# Exploring a nanobody's interface with a secreted protein

The target is a secreted protein, or possibly one domain of it: MAQPTQQPHIVVHSPALDGSRRVTAGDETLGIASHVDDVAEFLRLADLYVTDVAESDLIEWQGGGPDDWPGLSEHHESHGAHEA

The starting nanobody, numbered sequentially rather than by an antibody scheme: QLQLVESGGGLVQAGGSLRLSCTASGFVAIMGWFRQGPGKEREFVASILWKIGVTYYADSVKGRFTISRDNAKNTLYLQMNSLKSEDTAVYYCAALPPGSYDSSGGYDYWGKGTRVTVSS

Predicted complex (target, then binder):
């Protein structure tokens, strides 16, 4: 049985000027990610449980791979959390 | 185990319409329709992300076919309009239940198929 080539897929778009990346499913925006962990969270909210986001066939990476998060090197906080 | 029961196939004239249904016996995360025409490999037709309703279509059916679901009935639909002889095939419902998607692969569960014949 041939594997389907048109399965649903998720797009992580090219980083914006602030280093964030829009994540979409079809025409729907799932969220704005600051790190790969945000991508995993958006997938979970759609009932898509992916252990390794960087290697998943569900995800199309545009304008940079799963390690390309401009601006992250100055900040080691995931998800832009909490500095009150 | 998840079971998928299709219905709605039949004989229809070119330019006509037909609606396929597929009822799932349990929870699903992704459902889709595939078809296999005479002498051809099975090909993707359409799919839906169940929870959020996002749809995907093969280029050959965009604008003519509409995938949809009814959560209350746990049922997937394929509305096929402007049918062509090229649409003649056995149509299969397929599903993935909620779970890990870490390995590449297709759908885990398949229906028996329903035949659609488009006469000219």
């Amino acid at each position: 049985m041939a594997q389907p080539t048109q399965q649903p897929h998720i797009v992580v778009h090219s980083p914006a000027l602030d280093g964030s990346r829009r994540v979409t499913a079809g025409d729907e925006t799932l969220g704005i990610a600051s790190h790969v962990d945000d991508v995993a969270e958006f997938l979970r909210l759609a009932d898509l449980y992916v252990t390794d986001v960087a290697e998943s066939d569900l995800i199309e990476w545009q304008g940079g791979g799963p390690d390309d998060w401009p601006g992250l090197s100055e900040h080691h906080e995931s998800h832009g959390a909490h500095e009150a | 185990q998840l079971q998928l029961v299709e219905s709605g196939g039949g004989l229809v004239q070119a330019g006509g319409s037909l609606r396929l249904s597929c009822t799932a016996s349990g929870f699903v995360a992704i459902m889709g329709w595939f078809r296999q025409g005479p002498g051809k490999e099975r090909e993707f037709v359409a799919s839906i992300l169940w929870k959020i309703g996002v749809t995907y279509y093969a280029d050959s059916v965009k604008g003519r076919f509409t995938i949809s679901r009814d959560n209350a009935k746990n049922t997937l639909y394929l509305q096929m309009n402007s049918l062509k002889s090229e649409d003649t095939a056995v149509y299969y419902c397929a599903a993935l239940p909620p779970g890990s998607y870490d390995s590449s692969g297709g759908y885990d569960y398949w229906g028996k198929g329903t035949r659609v014949t488009v006469s000219s």

All structures and binding effects here are computed, not measured.

## 1. Ser103Gly

With Ser103Gly, would you expect a stronger or weaker binder?

Result: Neither; predicted binding is comparable. The binder's Ser103 has no steady partner, and glycine only grazes target Glu55, Ser56 and Asp57. Binder Tyr101 gains a backbone hydrogen bond to target Thr51 without evident benefit. The starting nanobody remains the working design.

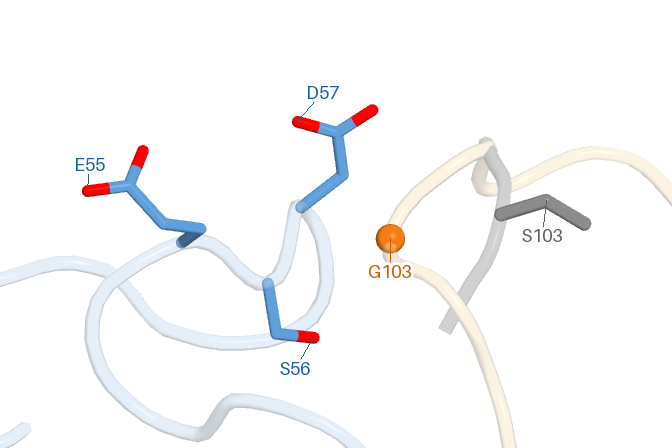
Ser103Gly near target Glu55, Ser56 and Asp57, with the old side chain gray, the new orange and the target blue. In every panel, a dashed line is a polar contact in that particular model; the text counts only contacts that most of the models share.

## 2. Lys51His

Might the Lys51His design be expected to bind more poorly?

Result: Yes, poorer binding is expected. The binder's Lys51 hydrogen-bonds to the backbone of target Leu45, lies against Ala46 and forms a salt bridge with Asp47. The histidine design cannot be placed reliably; its shorter, mostly neutral side chain probably suits this helix end less well.

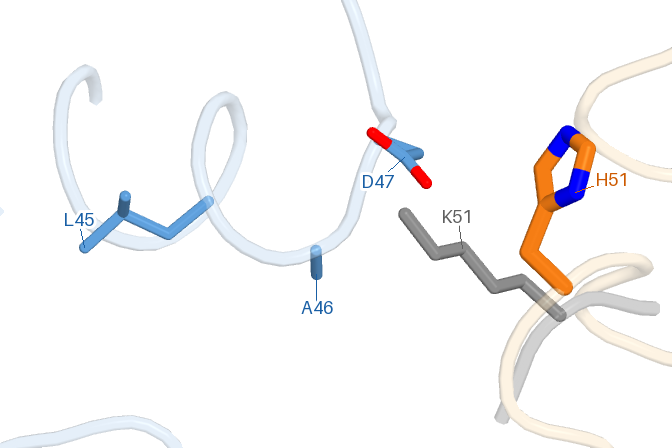
Lys51His beside target Leu45, Ala46 and Asp47.

## 3. Tyr56Asp + Asp102Ile + Tyr107Gln

Would these changes be a gain or a loss for binding?

Result: A large predicted loss. Binder Tyr56 rests on target Pro8 and His9 and hydrogen-bonds to the backbones of His9 and Gly26. Binder Asp102 bonds to target Thr51, while the binder's Tyr107 is peripheral. No dependable structure emerges. Losing Tyr56's ring plausibly hurts, but that change is not isolated.

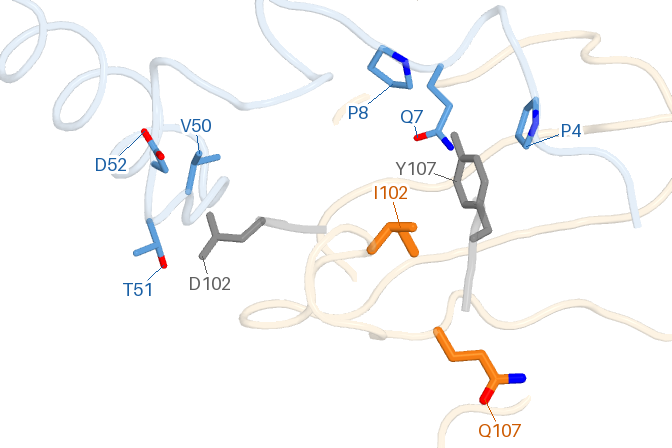
Asp102Ile + Tyr107Gln overlaid on the earlier pose, near target Gln7, Pro8 and Thr51.

## 4. Leu49Trp + Tyr101Ile

Good or bad for binding: Leu49Trp + Tyr101Ile?

Result: Bad, by prediction. Binder Leu49 nestles against target Pro8 and Leu48, while binder Tyr101 touches target Leu58 and pairs backbones with Tyr49. The new arrangement is uncertain. Tryptophan may crowd the site, or isoleucine may disturb the pairing.

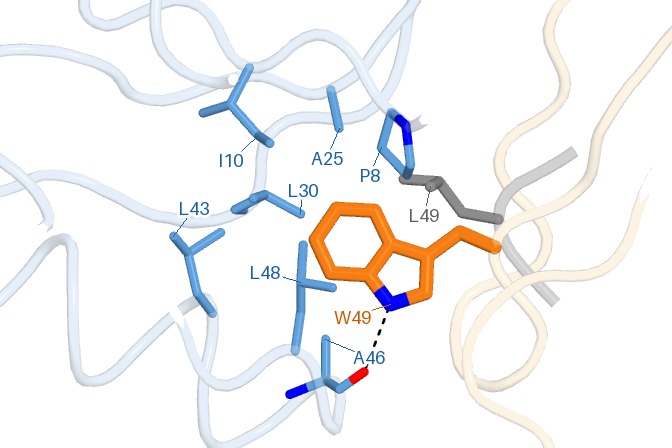
Leu49Trp among target Pro8, Ile10, Ala25 and Leu48.

## 5. Asp102Met + Gly105Ile

Does this pair improve recognition of the target?

Result: No, modelled recognition is about the same. The binder shifts, and its Met102 trades aspartate's bond to target Thr51 for packing against Pro8, Leu48 and Leu58 and backbone pairing with Tyr49. Binder Tyr101 loses that pairing, position 105 its bond to target Gln7, and Lys51 its salt bridge. Gains and losses seem to cancel, and neither change is kept.

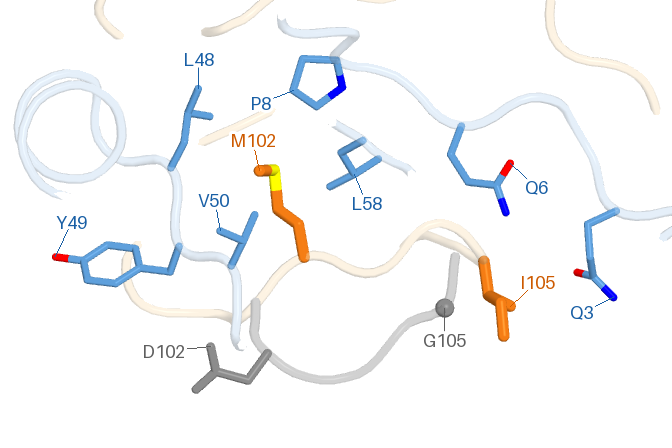
Asp102Met + Gly105Ile near target Pro8, Leu48 and Leu58, with the old binder overlaid on the new pose.

## 6. Gly106Asp

Would Gly106Asp make a stronger or weaker binder?

Result: Neither, in the prediction. Binder Gly106 skims target Gln3, Pro4 and Gln7, and aspartate finds no lasting partner. Little seems at stake, and glycine stays.

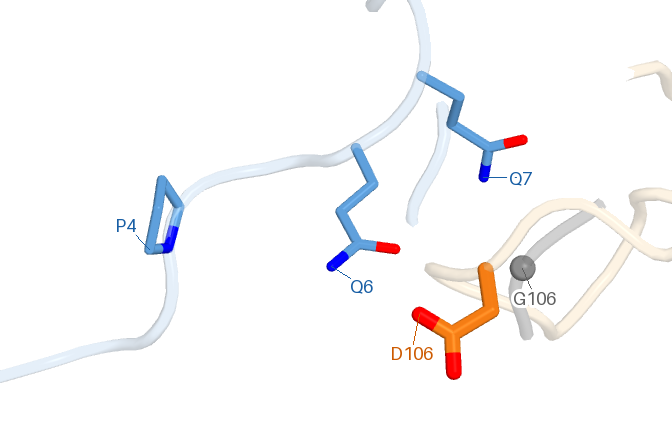
Gly106Asp near target Pro4, Gln6 and Gln7.

## 7. Ser47Tyr + Leu49Gly + Tyr107Phe

Might this design bind more poorly?

Result: Yes, far poorer binding is expected. The binder's Ser47 and Leu49 both meet target Pro8, which binder Tyr107 only brushes. Without a trustworthy structure, the cause is a guess: tyrosine may overfill one spot while glycine removes hydrophobic packing next door.

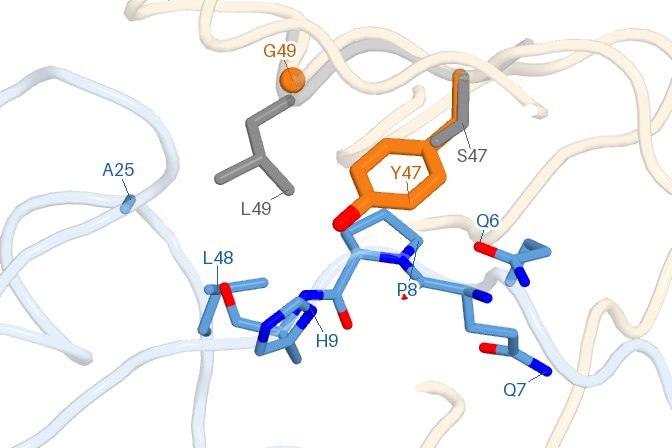
Ser47Tyr + Leu49Gly overlaid on the earlier pose, near target Pro8, His9 and Leu48.

## 8. Ser104Leu

Is Ser104Leu a gain or a loss for binding?

Result: Neither one, as computed. Binder Ser104 hardly reaches target Asp57, whereas leucine settles against target Leu58. This hydrophobic contact apparently adds little, and the change is set aside.

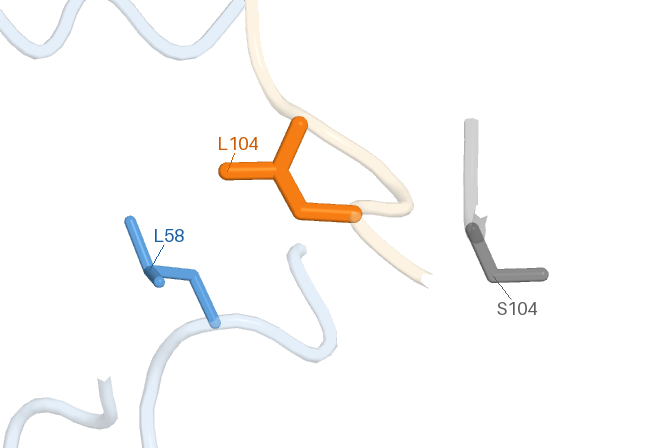
Ser104Leu beside target Leu58, with the old binder overlaid on the new pose.

## 9. Tyr56Leu + Asp102Trp + Gly105Ser

Are these changes good or bad for binding?

Result: Predicted to be bad. On the binder, leucine cannot reproduce Tyr56's hydrogen bonds, tryptophan replaces the small partner of target Thr51, and serine may restrict the backbone that bonds to target Gln7. The complex is unresolved, and any of these could contribute.

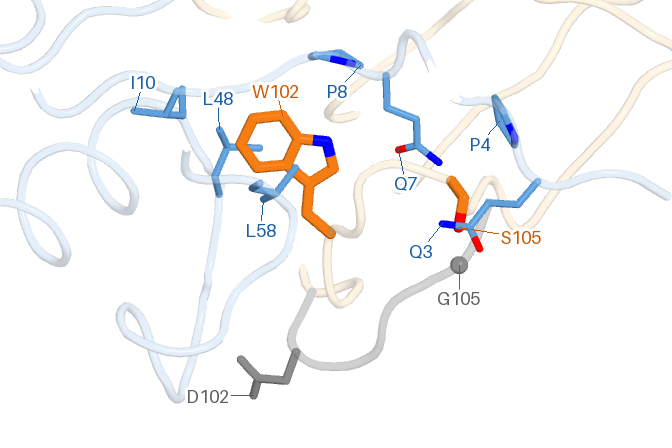
Asp102Trp + Gly105Ser overlaid on the earlier pose, near target Gln7, Pro8 and Leu58.

## 10. Leu96Asn + Gly106Ser + Tyr107Val

Does this combination improve recognition?

Result: No, predicted recognition worsens. All three original binder residues lightly touch the target around Gln7, and the new design has no clear placement. Such faint contacts do not explain the loss.

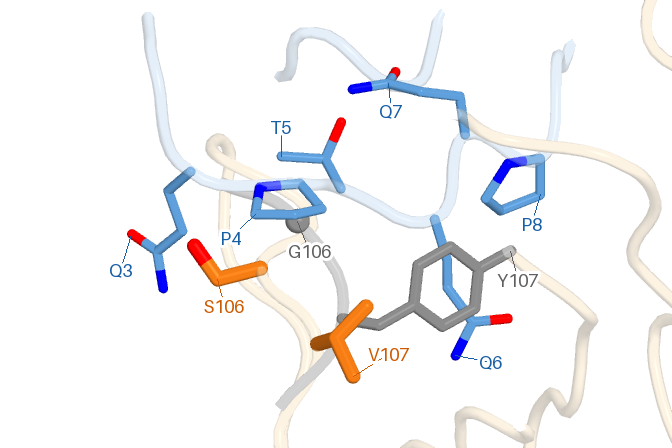
Gly106Ser + Tyr107Val along target Gln3 through Pro8.

## 11. Lys51Asn + Ser100Ala

Would you call this design a stronger or weaker binder?

Result: Weaker, by prediction. Binder Ser100 only skirts target Tyr49 and Thr51, so suspicion falls on Lys51Asn. No reliable structure confirms this, but asparagine, like histidine, lacks lysine's reach and charge beside target Asp47.

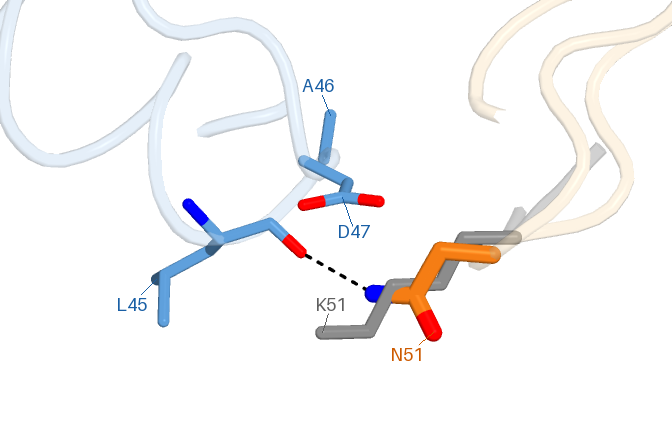
Lys51Asn beside target Leu45, Ala46 and Asp47.

## 12. Ile52Leu

Should we expect Ile52Leu to bind more poorly?

Result: No, better binding is expected. Both side chains sit against target Ala46, but other contacts rearrange. Binder Ile30 and Leu49 move from target Pro8 to His9, Leu49 also leaves target Leu48, and binder Ser47 gains a hydrogen bond to His9. Leucine's different branching may permit this reseating. This becomes the working design.

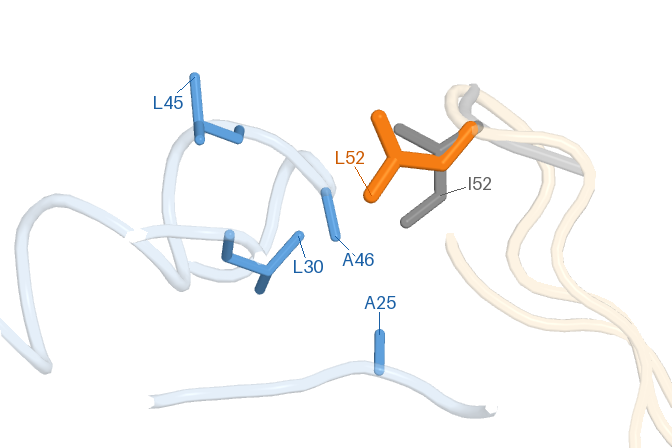
Ile52Leu among target Ala25, Leu30, Leu45 and Ala46.

## 13. Ala29Gly

Would Ala29Gly be a gain or a loss?

Result: A large loss in predicted binding. Binder Ala29 leans on target Asp47, and the glycine design yields no convincing complex. Removing the methyl group may cost packing or loosen the binder's loop.

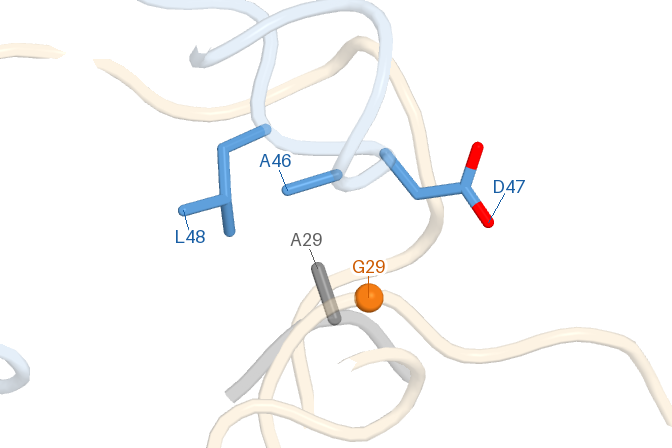
Ala29Gly near target Ala46, Asp47 and Leu48.

## 14. Leu49Ile + Pro98Arg + Gly99Asp

Good or bad for binding: these three changes together?

Result: Good, as modelled. Binder Ile49 keeps the contact with target His9, and binder Arg98 packs against target Asp47, which proline scarcely reached. The binder's Asp99 has no steady partner, and its Tyr101 leaves target Leu48. Positive charge near Asp47 may help, though no change is tested alone. All three join the working design.

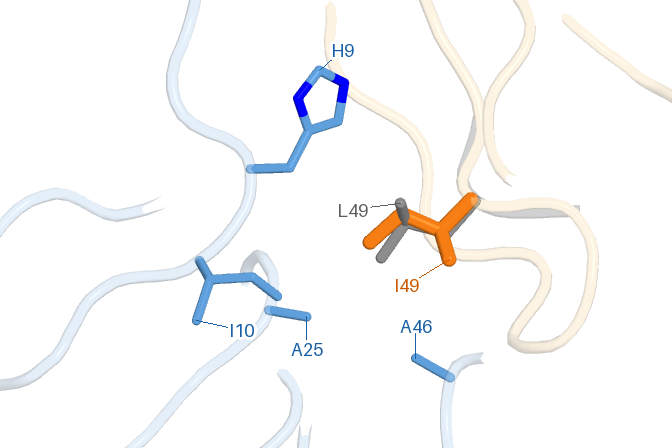
Leu49Ile among target His9, Ile10, Ala25 and Ala46.

## 15. Ile30Leu + Ile49Thr + Ser104Ile

Do these changes confer better recognition?

Result: No, computed recognition worsens greatly. Binder Ile30 and Ile49 both press on target His9, with Ile30 also reaching target Leu48; binder Ser104 is marginal. The new geometry is uncertain, but reshaping one isoleucine and making the other smaller and polar may undo that packing.

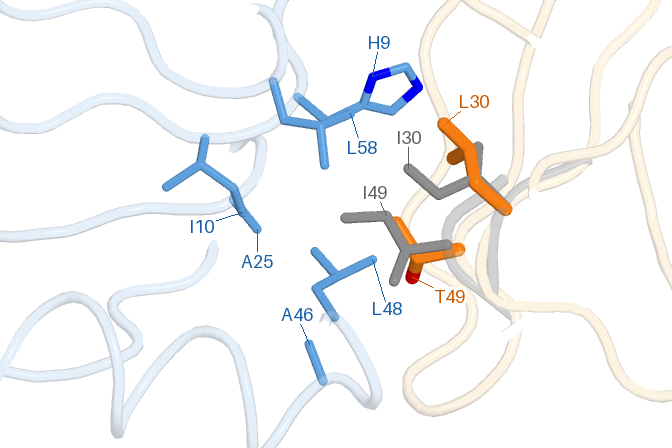
Ile30Leu + Ile49Thr overlaid on the earlier pose, near target His9 and Leu48.

## 16. Leu96Arg + Tyr101His

Would this pair give a stronger or weaker binder?

Result: Stronger, by prediction. Binder Leu96 makes only glancing contacts, whereas arginine hydrogen-bonds to the backbone of target Tyr49. Binder His101 preserves tyrosine's current contacts, lying against target Tyr49 and bonding through its backbone to Thr51. Binder Ser103 gains hydrogen bonds to target Asp52, Ser56 and Asp57, suggesting that the two loops fit more closely. Both changes enter the working design.

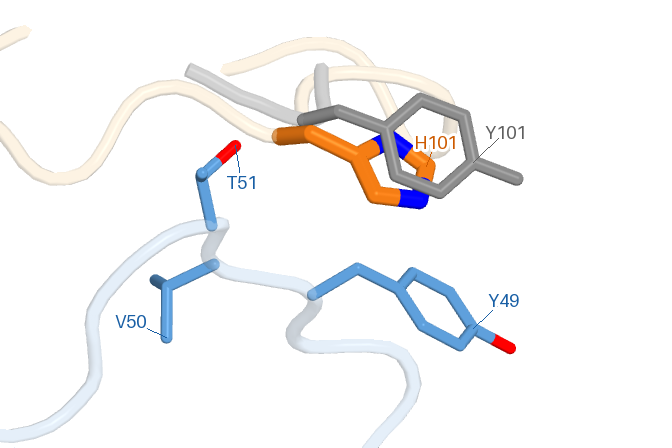
Tyr101His beside target Tyr49, Val50 and Thr51.

## 17. Ala29Gly + Ile49Phe + His101Tyr

Might this combination bind more poorly?

Result: Yes, much poorer binding is expected. Binder Phe49 spreads across target Pro8, His9, Ile10, Ala25 and Leu48, yet the binder's Ile30 and Ser47 lose His9, and its Lys51 loses the salt bridge. Binder Tyr101 keeps the bonds to target Thr51 but leaves Tyr49. The bulky phenylalanine may displace its neighbors, although Ala29Gly was already very damaging alone. The changes are dropped.

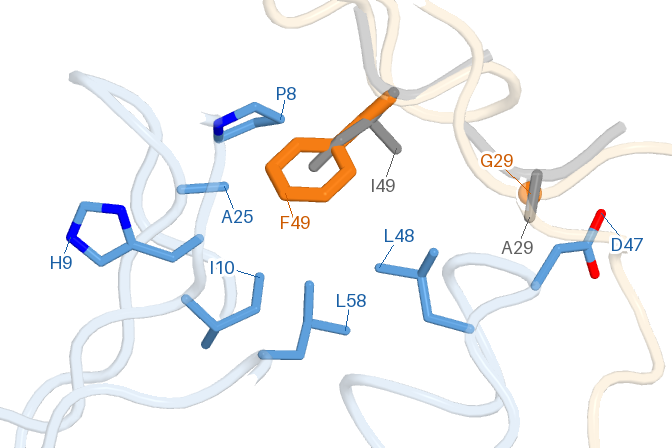
Ala29Gly + Ile49Phe near target Pro8, His9, Asp47 and Leu48.

## The final design

Design 16 is the best overall, predicted to bind far better than the start. It carries Leu49Ile + Ile52Leu + Leu96Arg + Pro98Arg + Gly99Asp + Tyr101His.

Its sequence: QLQLVESGGGLVQAGGSLRLSCTASGFVAIMGWFRQGPGKEREFVASIIWKLGVTYYADSVKGRFTISRDNAKNTLYLQMNSLKSEDTAVYYCAARPRDSHDSSGGYDYWGKGTRVTVSS

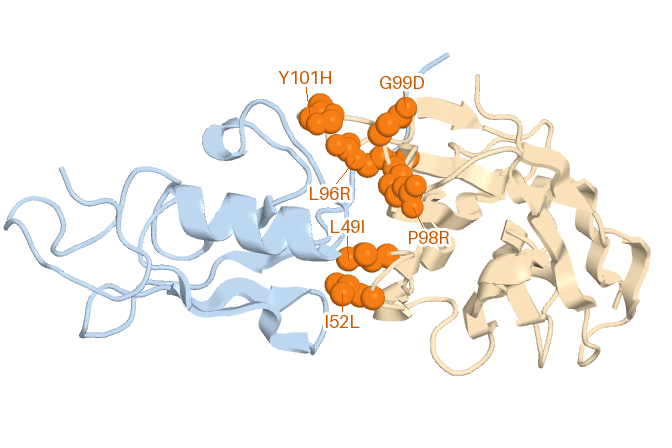
The final complex, with the target pale blue, the binder pale orange and changed side chains as orange spheres.

## What this target wants

Around target His9, the predictions favor medium-sized aliphatic side chains at binder positions 30 and 49, with Ser47 and Tyr56 supplying hydrogen bonds. By target Ala46 and Asp47, they favor leucine at binder position 52 and long, positive side chains: Lys51 and, less certainly, Arg98.

Along the target loop from Tyr49 to Asp57, they favor hydrogen bonds involving the backbone, made by binder Arg96, His101 and Ser103. Extra hydrophobic contact from binder positions 102 or 104 brings no net predicted gain.

The clearest things to avoid in the binder are glycine at 29 and shorter, neutral replacements for Lys51. Designs that replace Tyr56, or make position 49 aromatic, tiny or polar, also fare worse in the predictions, though always alongside other changes.